Substitutions in a minibinder against an aphid DUF4806 protein

The target is the DUF4806 domain-containing protein from Aphidinae.

Target sequence: MSADCPLPIDNEIDLNILEDKTLGDLKFKNNLIHELSCVGGKHLKAAVKRIMSKLFTNSFLSMFSFSGKKGKKKFCDLFILPIILKSIKKQLKFKNTSDHEIEEPIKIYLAQAPFADKNKK

Starting binder sequence: NQEIIEAINKLQRLIRHFIQQSQILREAIRNGDSREEIRAIRDNVQEIAMFMPKAIRQLRRLIRRFLRRLGGGGDASDEDEDEDD

Folding the sequences together gives this model.
């Protein structure tokens, strides 16, 4: 019986709990990949955006950049990144999409995250 | 240094999961589990193993930055700045 981490993740403790479960519980990992693969999206960018918004709050993501510029945490080192990549490639229309192609919309989403809270309603 | 402690903890977690999943793999083989189940466990063990070089590189970067700060250097050649867009 594993403690479930509610999504979206808004703090580092919950991120660590989720990542530990993906490393130590293969059934949980595969179920998460399946769930994320079902969020839909007509185009790659839309599918990535839906997965990212399901996993993380924008305020939490504002602490990251993909490659870790000065002062920010490095998203590309997270154990959740391979889960996102697998979830995209599990969809038939994105089966042959390269890691680099998937990572580009992630990078854009991360760059926009600090401004998303200031733009809301 | 909190960032270095967090990186060490991350590497320790990877090592623990690697050992644990490797034991699960050995048990699956010993028990004669299906080829599909064994392959899935093996792939997971291999993936965890591939995270370790990345975690080591992260720790090395943080230690190098920390040592640079102790030396009083404000060197503009900080490697973390080159990849930002």
């Amino acid at each position: 019986m594993s403690a479930d981490c509610p999504l979206p993740i808004d703090n580092e403790i919950d991120l660590n709990i989720l990542e530990d479960k993906t490393l130590g519980d293969l059934k949980f990992k595969n179920n998460l990949i399946h769930e994320l693969s079902c969020v839909g999206g007509k185009h790659l960018k839309a599918a990535v955006k839906r997965i990212m918004s399901k996993l993380f709050t924008n305020s939490f993501l504002s602490m990251f950049s993909f490659s870790g510029k000065k002062g920010k945490k490095k998203f590309c080192d997270l154990f959740i990144l391979p889960i996102i990549l697998k979830s995209i490639k599990k969809q038939l229309k994105f089966k042959n999409t390269s890691d680099h192609e998937i990572e580009e919309p992630i990078k854009i989403y991360l760059a926009q995250a600090p401004f998303a809270d200031k733009n809301k309603k | 240094n909190q960032e270095i402690i967090e990186a060490i903890n991350k590497l320790q977690r990877l090592i623990r999961h690697f050992i644990q999943q490797s034991q699960i793999l050995r048990e699956a083989i010993r028990n004669g589990d299906s080829r599909e189940e064994i392959r899935a466990i093996r792939d997971n063990v291999q993936e965890i193993a591939m995270f370790m070089p990345k975690a080591i590189r992260q720790l090395r970067r943080l230690i190098r930055r920390f040592l640079r700060r102790l030396g009083g250097g404000g060197d503009a050649s900080d490697e973390d700045e080159d990849e930002d867009d």

All structures and effects described here come from computation, not from laboratory measurement.

Round 1. Binder His17 hydrogen-bonds to target Asp20 and lies against Leu23 and Gly24, while binder Gln58 and Glu79 have no stable partners. What do p.His17Phe, p.Gln58Asn and p.Glu79Asp do to the starting design?

Result: Predicted affinity increases, and all three substitutions enter the baseline. Phe17 covers the same residues without the hydrogen bond, Asn58 grazes target Lys74 and Asp77, and binder Asn44 gains a hydrogen bond to the target's Leu23 backbone. A nonpolar ring may suit this patch, though its effect is not isolated.

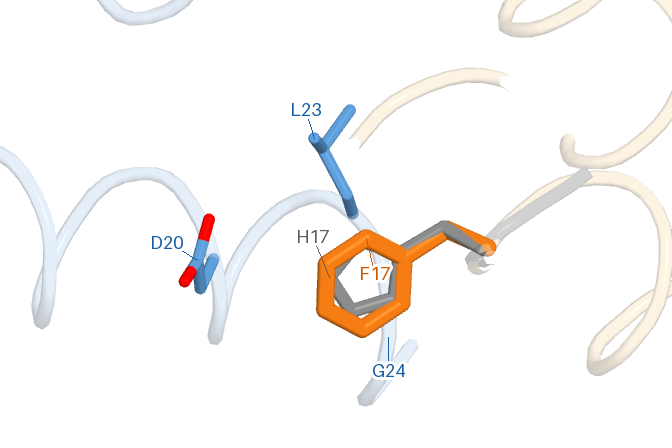
p.His17Phe, with the old side chain gray, the new one orange, and target Asp20, Leu23 and Gly24 blue. These views use one predicted model apiece and draw its polar contacts as dashes; the text counts only contacts that most of the models share.

Round 2. In the binder's first helix, Leu14 touches target Leu23 and Phe79, and Phe17 covers Asp20, Leu23 and Gly24. How do p.Leu14Val and p.Phe17Leu fare?

Result: The pair is predicted to be strongly deleterious. Val14 loses Leu23 and Leu17 loses Gly24, suggesting that smaller side chains leave this surface poorly covered.

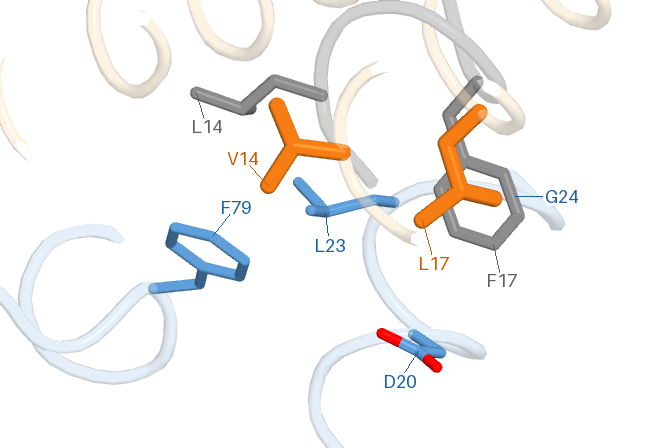
p.Phe17Leu and p.Leu14Val with target Asp20, Leu23, Gly24 and Phe79.

Round 3. What if p.Phe17Tyr adds a hydroxyl to the binder ring facing target Asp20, Leu23 and Gly24?

Result: Predicted affinity is about the same, so Phe17 stays. Tyrosine keeps these contacts, although binder Asn44 loses its backbone hydrogen bond. The shared ring appears to be what matters.

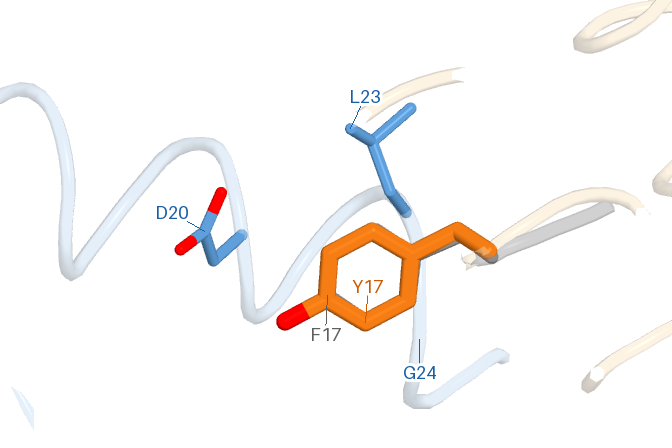
p.Phe17Tyr beside target Asp20, Leu23 and Gly24.

Round 4. Asp80, in the binder's acidic tail, only brushes target Ser67. What follows from p.Asp80Trp?

Result: The substitution is predicted to be neutral and is not kept. Trp80 finds no lasting partner, perhaps because the tail is mobile, and binder Asn44 again loses its backbone bond.

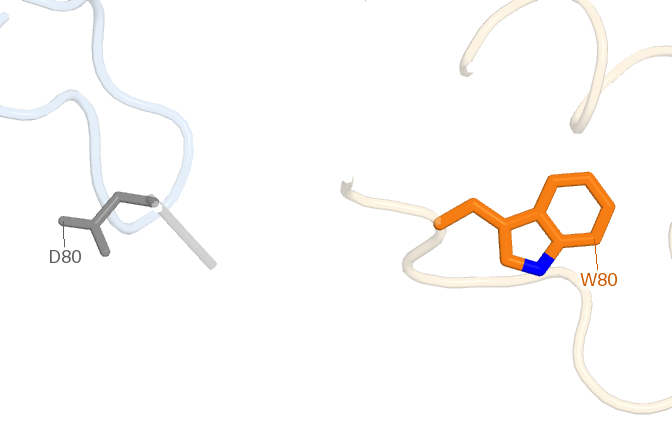
p.Asp80Trp, with the old binder overlaid on the new pose and no target residue near enough to draw.

Round 5. Binder Phe17 spans target Asp20, Leu23 and Gly24. What is the effect of p.Phe17Val?

Result: Predicted affinity decreases. Valine reaches only Leu23, which suggests that this position needs breadth as well as hydrophobicity.

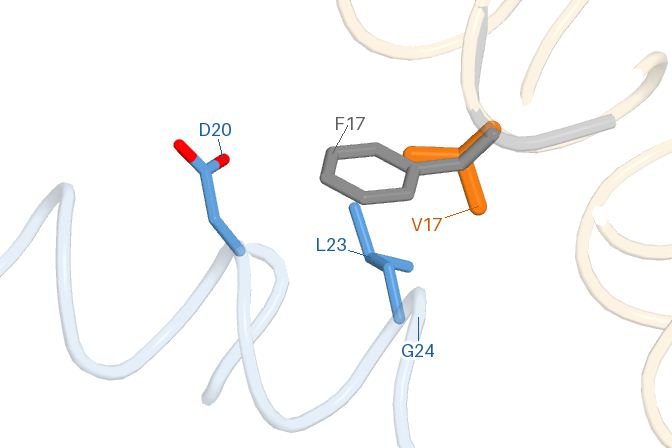
p.Phe17Val facing target Asp20, Leu23 and Gly24.

Round 6. Binder Arg13 touches target Asn16 and forms a salt bridge with Asp20. Phe51, in the binder's second helix, meets target Leu23, Phe79 and Pro82. What happens with p.Arg13Asn and p.Phe51Leu?

Result: The combination is predicted to be deleterious. Asn13 only hydrogen-bonds to Asp20, and Leu51 retains only Phe79. Either loss could outweigh the new contacts of binder Lys54 with target Cys76 and Asp77.

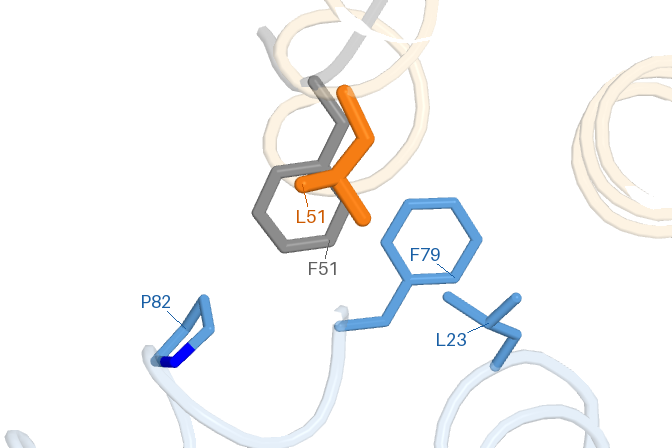
p.Phe51Leu with target Leu23, Phe79 and Pro82.

Round 7. Binder Asn44, in the second helix, rests on target Leu26 and hydrogen-bonds to Lys29 and the Leu23 backbone. How does p.Asn44His compare?

Result: It is predicted to be beneficial, and His44 joins the baseline. Histidine preserves those interactions and adds packing against Leu23 and Lys29. Its ring probably helps by offering more surface while still donating and accepting hydrogen bonds.

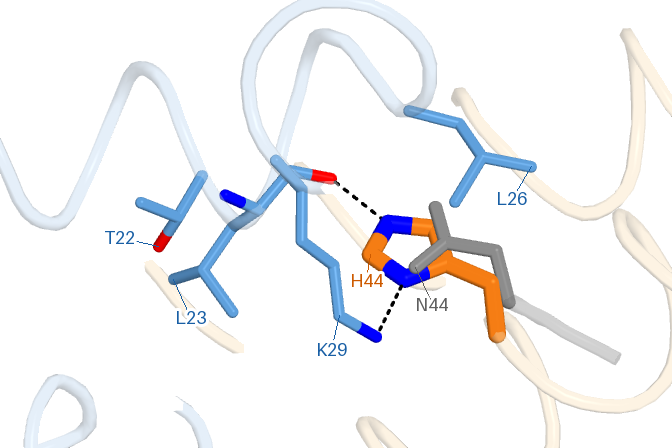
p.Asn44His among target Thr22, Leu23, Leu26 and Lys29.

Round 8. Binder Glu47 forms salt bridges with target Lys29 and Lys86, and binder Ile48 grazes target Leu23. What do p.Glu47Arg and p.Ile48His do?

Result: Predicted affinity decreases sharply. The binder cannot be placed reliably, so its new contacts are unknown. Repulsion between arginine and the target lysines is plausible, but His48 may contribute.

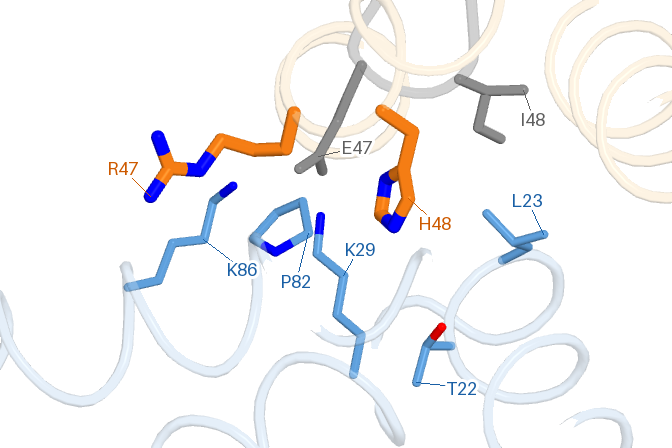
p.Glu47Arg and p.Ile48His overlaid on the earlier pose, with target Thr22, Leu23, Lys29, Pro82 and Lys86.

Round 9. Binder Ile41 lightly contacts target Leu26, and Asp84 in the binder's tail pairs with target Lys69. What comes of p.Ile41Leu and p.Asp84Ala?

Result: Predicted affinity hardly moves, and the baseline stands. Leu41 settles against Leu26 while the tail's salt bridge disappears. The effects may be small or may cancel.

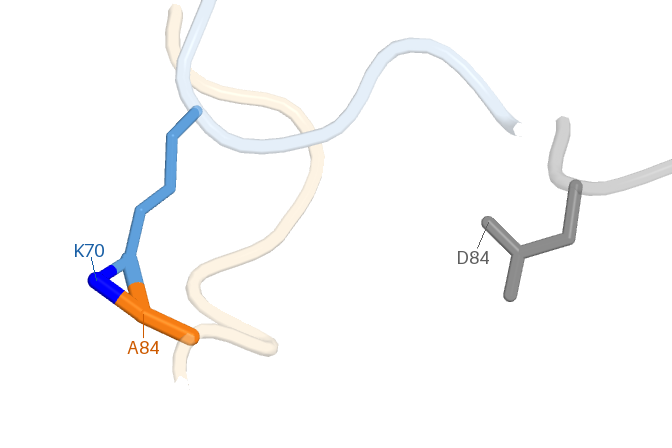
p.Asp84Ala near target Lys70, with the old binder overlaid on the new pose.

Round 10. Binder Lys10 touches target Phe79 and hydrogen-bonds to the Asp77 backbone. Binder Gln21 bonds to the target's Gly24 backbone, and Glu47 pairs with target Lys29 and Lys86. How do p.Lys10Arg, p.Gln21Asn and p.Glu47Asp fare?

Result: Together they are predicted to be strongly deleterious. Arg10 and Asp47 keep their partners, while Asn21 switches to the target's Leu23 backbone. Side-chain length may matter, but the contacts do not explain so large a loss.

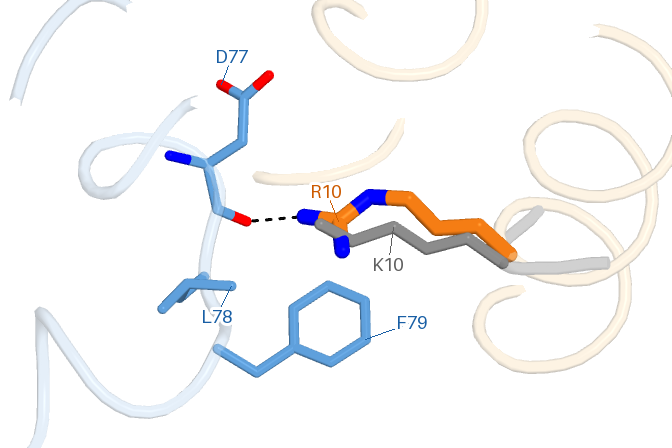
p.Lys10Arg beside target Asp77, Leu78 and Phe79.

Round 11. Binder Arg13 engages target Asn16 and Asp20, while binder Phe17 and Phe51 both border target Leu23. What happens with p.Arg13Lys, p.Phe17His and p.Phe51Asn?

Result: Predicted affinity decreases. Lys13 shifts to Leu23, and Asn51 touches only target Phe79. Asp20 gains a hydrogen bond from His17 and a salt bridge from binder Arg16, but these apparently cannot replace the lost packing and Arg13 contacts.

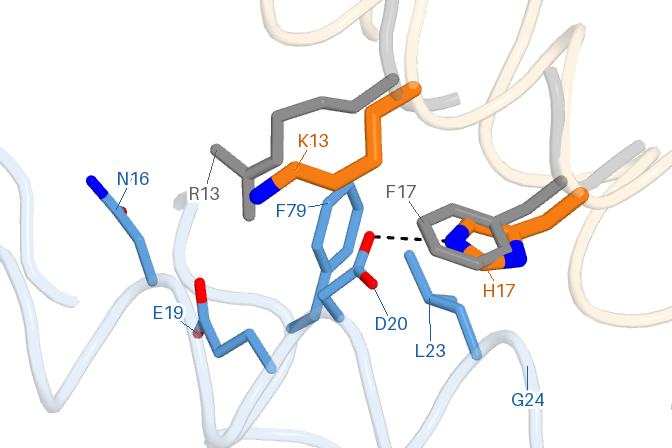
p.Arg13Lys and p.Phe17His with target Asn16, Glu19, Asp20, Leu23, Gly24 and Phe79.

Round 12. Binder Leu14 and Phe51 both contact target Phe79, and binder Phe17 covers target Asp20, Leu23 and Gly24. What is the effect of p.Leu14Met, p.Phe17Ile and p.Phe51Tyr?

Result: The set is predicted to be deleterious. Met14 and Tyr51 keep their partners, but Ile17 misses Gly24, and binder Lys10 trades its bond to target Asp77 for a salt bridge with Glu19. Loss of the ring at 17 is a likely contributor, given round 5.

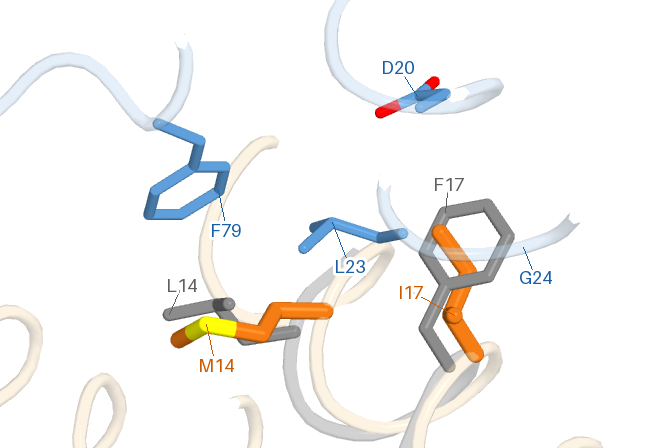
p.Phe17Ile and p.Leu14Met with target Asp20, Leu23, Gly24 and Phe79.

Round 13. Binder Glu6 pairs with target Lys73 but lies near the like-charged Glu12, and binder Asp84 pairs with target Lys69. What do p.Glu6Ile and p.Asp84Ala change?

Result: The predicted effect is neutral, and neither is kept. Both positions lose contact with the target, suggesting that these charges bring little net benefit.

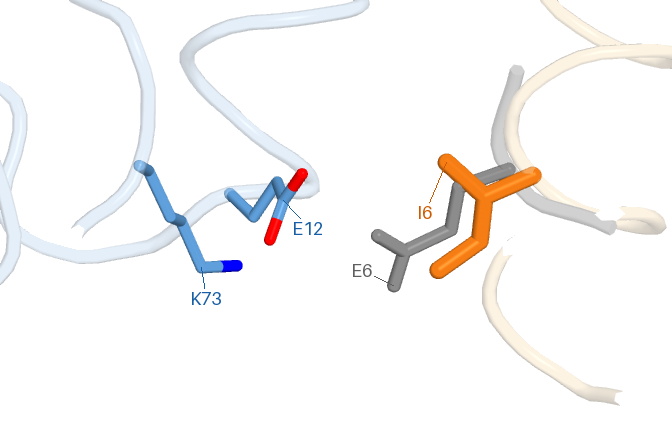
p.Glu6Ile near target Glu12 and Lys73.

Round 14. Binder Phe51 lies against target Leu23, Phe79 and Pro82, whereas binder Leu62 makes no lasting target contact. How do p.Phe51Leu and p.Leu62Ala fare?

Result: Predicted affinity increases, and both enter the baseline. Leu51 only skims the same residues, and Ala62 has no partner. Binder Arg13 gains target Phe79 and a salt bridge with Glu19, binder Leu14 reaches target Leu23, and binder Glu6 no longer sits near target Glu12. The helices may seat better, though neither substitution is isolated. In hindsight, p.Arg13Asn looks the likelier cause in round 6.

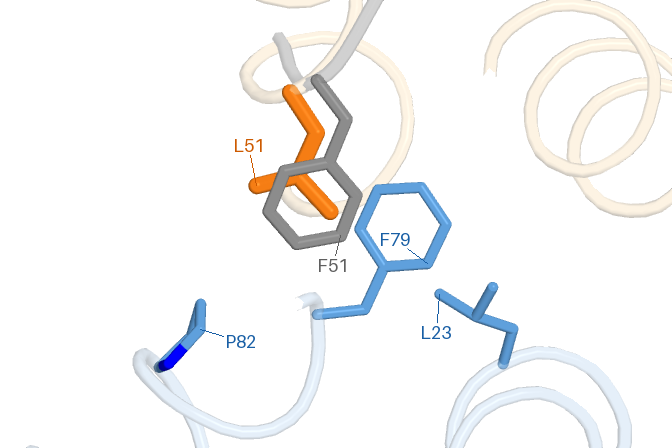
p.Phe51Leu facing target Leu23, Phe79 and Pro82.

Round 15. Binder Lys10 contacts the target's Asp77 backbone and Phe79, while binder Leu51 skims target Leu23, Phe79 and Pro82. What follows from p.Lys10Arg and p.Leu51Val?

Result: Predicted affinity falls. Arg10 keeps the backbone bond and pairs with target Glu19 but leaves Phe79. Binder Val51, His44 and Glu47 now touch Phe79, while Arg13 and Leu14 lose it, and Arg13 also loses Glu19. Arg10 may compete with Arg13, though valine could also drive the shift.

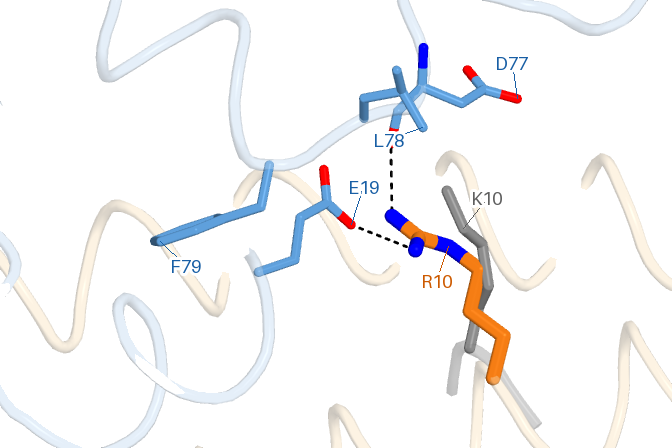
p.Lys10Arg with target Glu19, Asp77, Leu78 and Phe79.

Round 16. Neither Glu27 in the binder's first helix nor Ala76 in its tail steadily contacts the target. What do p.Glu27Arg and p.Ala76Glu do?

Result: They are predicted to be neutral and are not adopted. The new side chains also lack partners, which probably explains the indifference to charge.

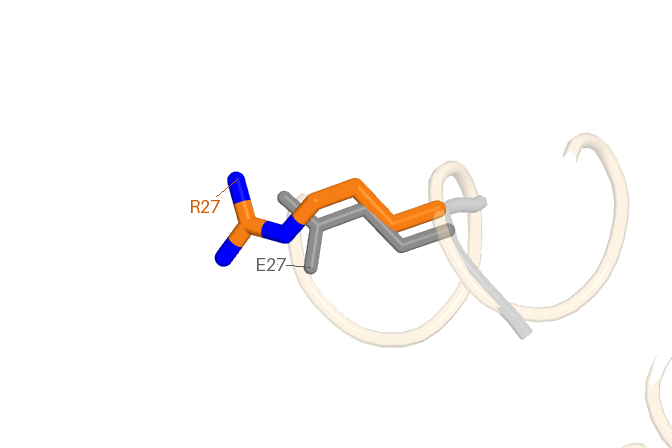
p.Glu27Arg, with no target residue near enough to draw.

Round 17. Binder Lys10 rests on target Phe79 and hydrogen-bonds to the Asp77 backbone. What is the effect of p.Lys10Phe?

Result: Predicted affinity decreases greatly. Phe10 touches both residues but cannot make the hydrogen bond. Binder Arg13, Leu14 and Lys54 also lose contacts with target Asn16, Leu23 and Asp77, respectively. The site seems to need a slender chain with a hydrogen-bonding tip.

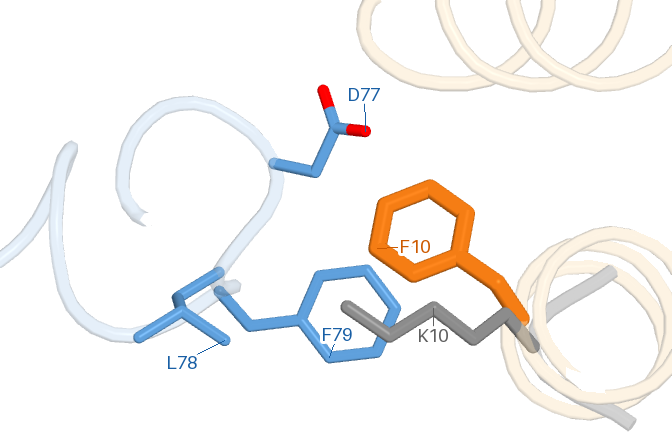
p.Lys10Phe beside target Asp77, Leu78 and Phe79.

Round 18. Binder His44 engages target Leu23, Leu26 and Lys29, and binder Ile48 just reaches Leu23. What happens with p.His44Asn and p.Ile48Arg?

Result: The pair is predicted to be strongly deleterious, and no dependable binding arrangement emerges. Earlier baselines accommodate Asn44, so the likelier cause is the long, charged Arg48 beside hydrophobic Leu23.

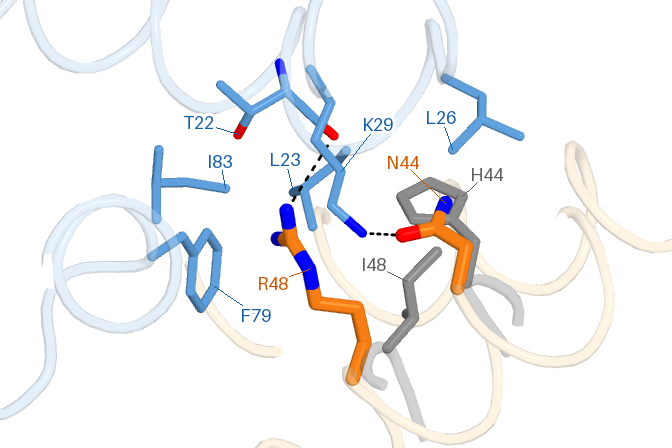
p.His44Asn and p.Ile48Arg with target Thr22, Leu23, Leu26, Lys29, Phe79 and Ile83.

Round 19. Binder Lys10 contacts target Asp77 and Phe79, Phe17 covers target Asp20, Leu23 and Gly24, and binder Gln20 brushes Gly24. How do p.Lys10Ser, p.Phe17Asn and p.Gln20Leu fare?

Result: Predicted affinity decreases. Ser10 only grazes Phe79, Asn17 retains only Leu23, and Leu20 has no partner. Shorter reach at 10 and 17 probably outweighs a new hydrogen bond from binder Arg13 to the target's Asn16 backbone.

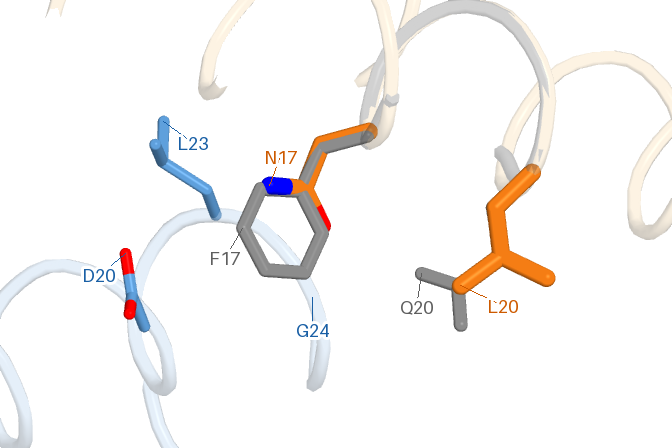
p.Phe17Asn and p.Gln20Leu with target Asp20, Leu23 and Gly24.

The best design is the baseline from round 14, with predicted affinity far above that of the start. It carries p.His17Phe, p.Asn44His, p.Phe51Leu, p.Gln58Asn, p.Leu62Ala and p.Glu79Asp.

Final binder sequence: NQEIIEAINKLQRLIRFFIQQSQILREAIRNGDSREEIRAIRDHVQEIAMLMPKAIRNLRRAIRRFLRRLGGGGDASDDDEDEDD

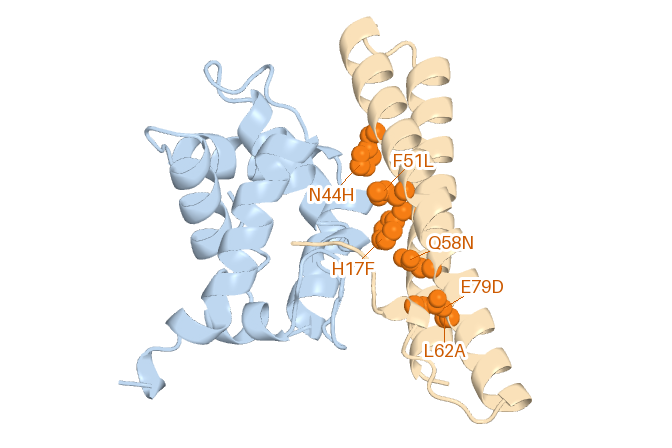
The final complex, with the target pale blue, the binder pale orange and side chains that differ from the start as orange spheres.

The predictions favor a binder that covers target Leu23 and Phe79 with nonpolar surface and surrounds them with polar contacts. On the first helix, this means lysine at 10 for the target's Asp77 backbone, arginine at 13 for Glu19 and Asp20, leucine at 14, phenylalanine or tyrosine at 17, and glutamine at 21 for Gly24. On the second, it means histidine at 44, glutamate at 47 for target Lys29 and Lys86, isoleucine at 48, and leucine at 51 together with alanine at 62. Binder Lys54 and Asn58 add contacts with target Asp77. Only the preferences at 10, 17 and 44 rest on single substitutions.

The predictions argue against replacing Lys10 or shrinking the ring at 17 and, less certainly, against a positive charge at 47 or bulky polar residues at 48. The substitutions tried at 6, 27 and 41 and in the tail show no clear benefit of their own.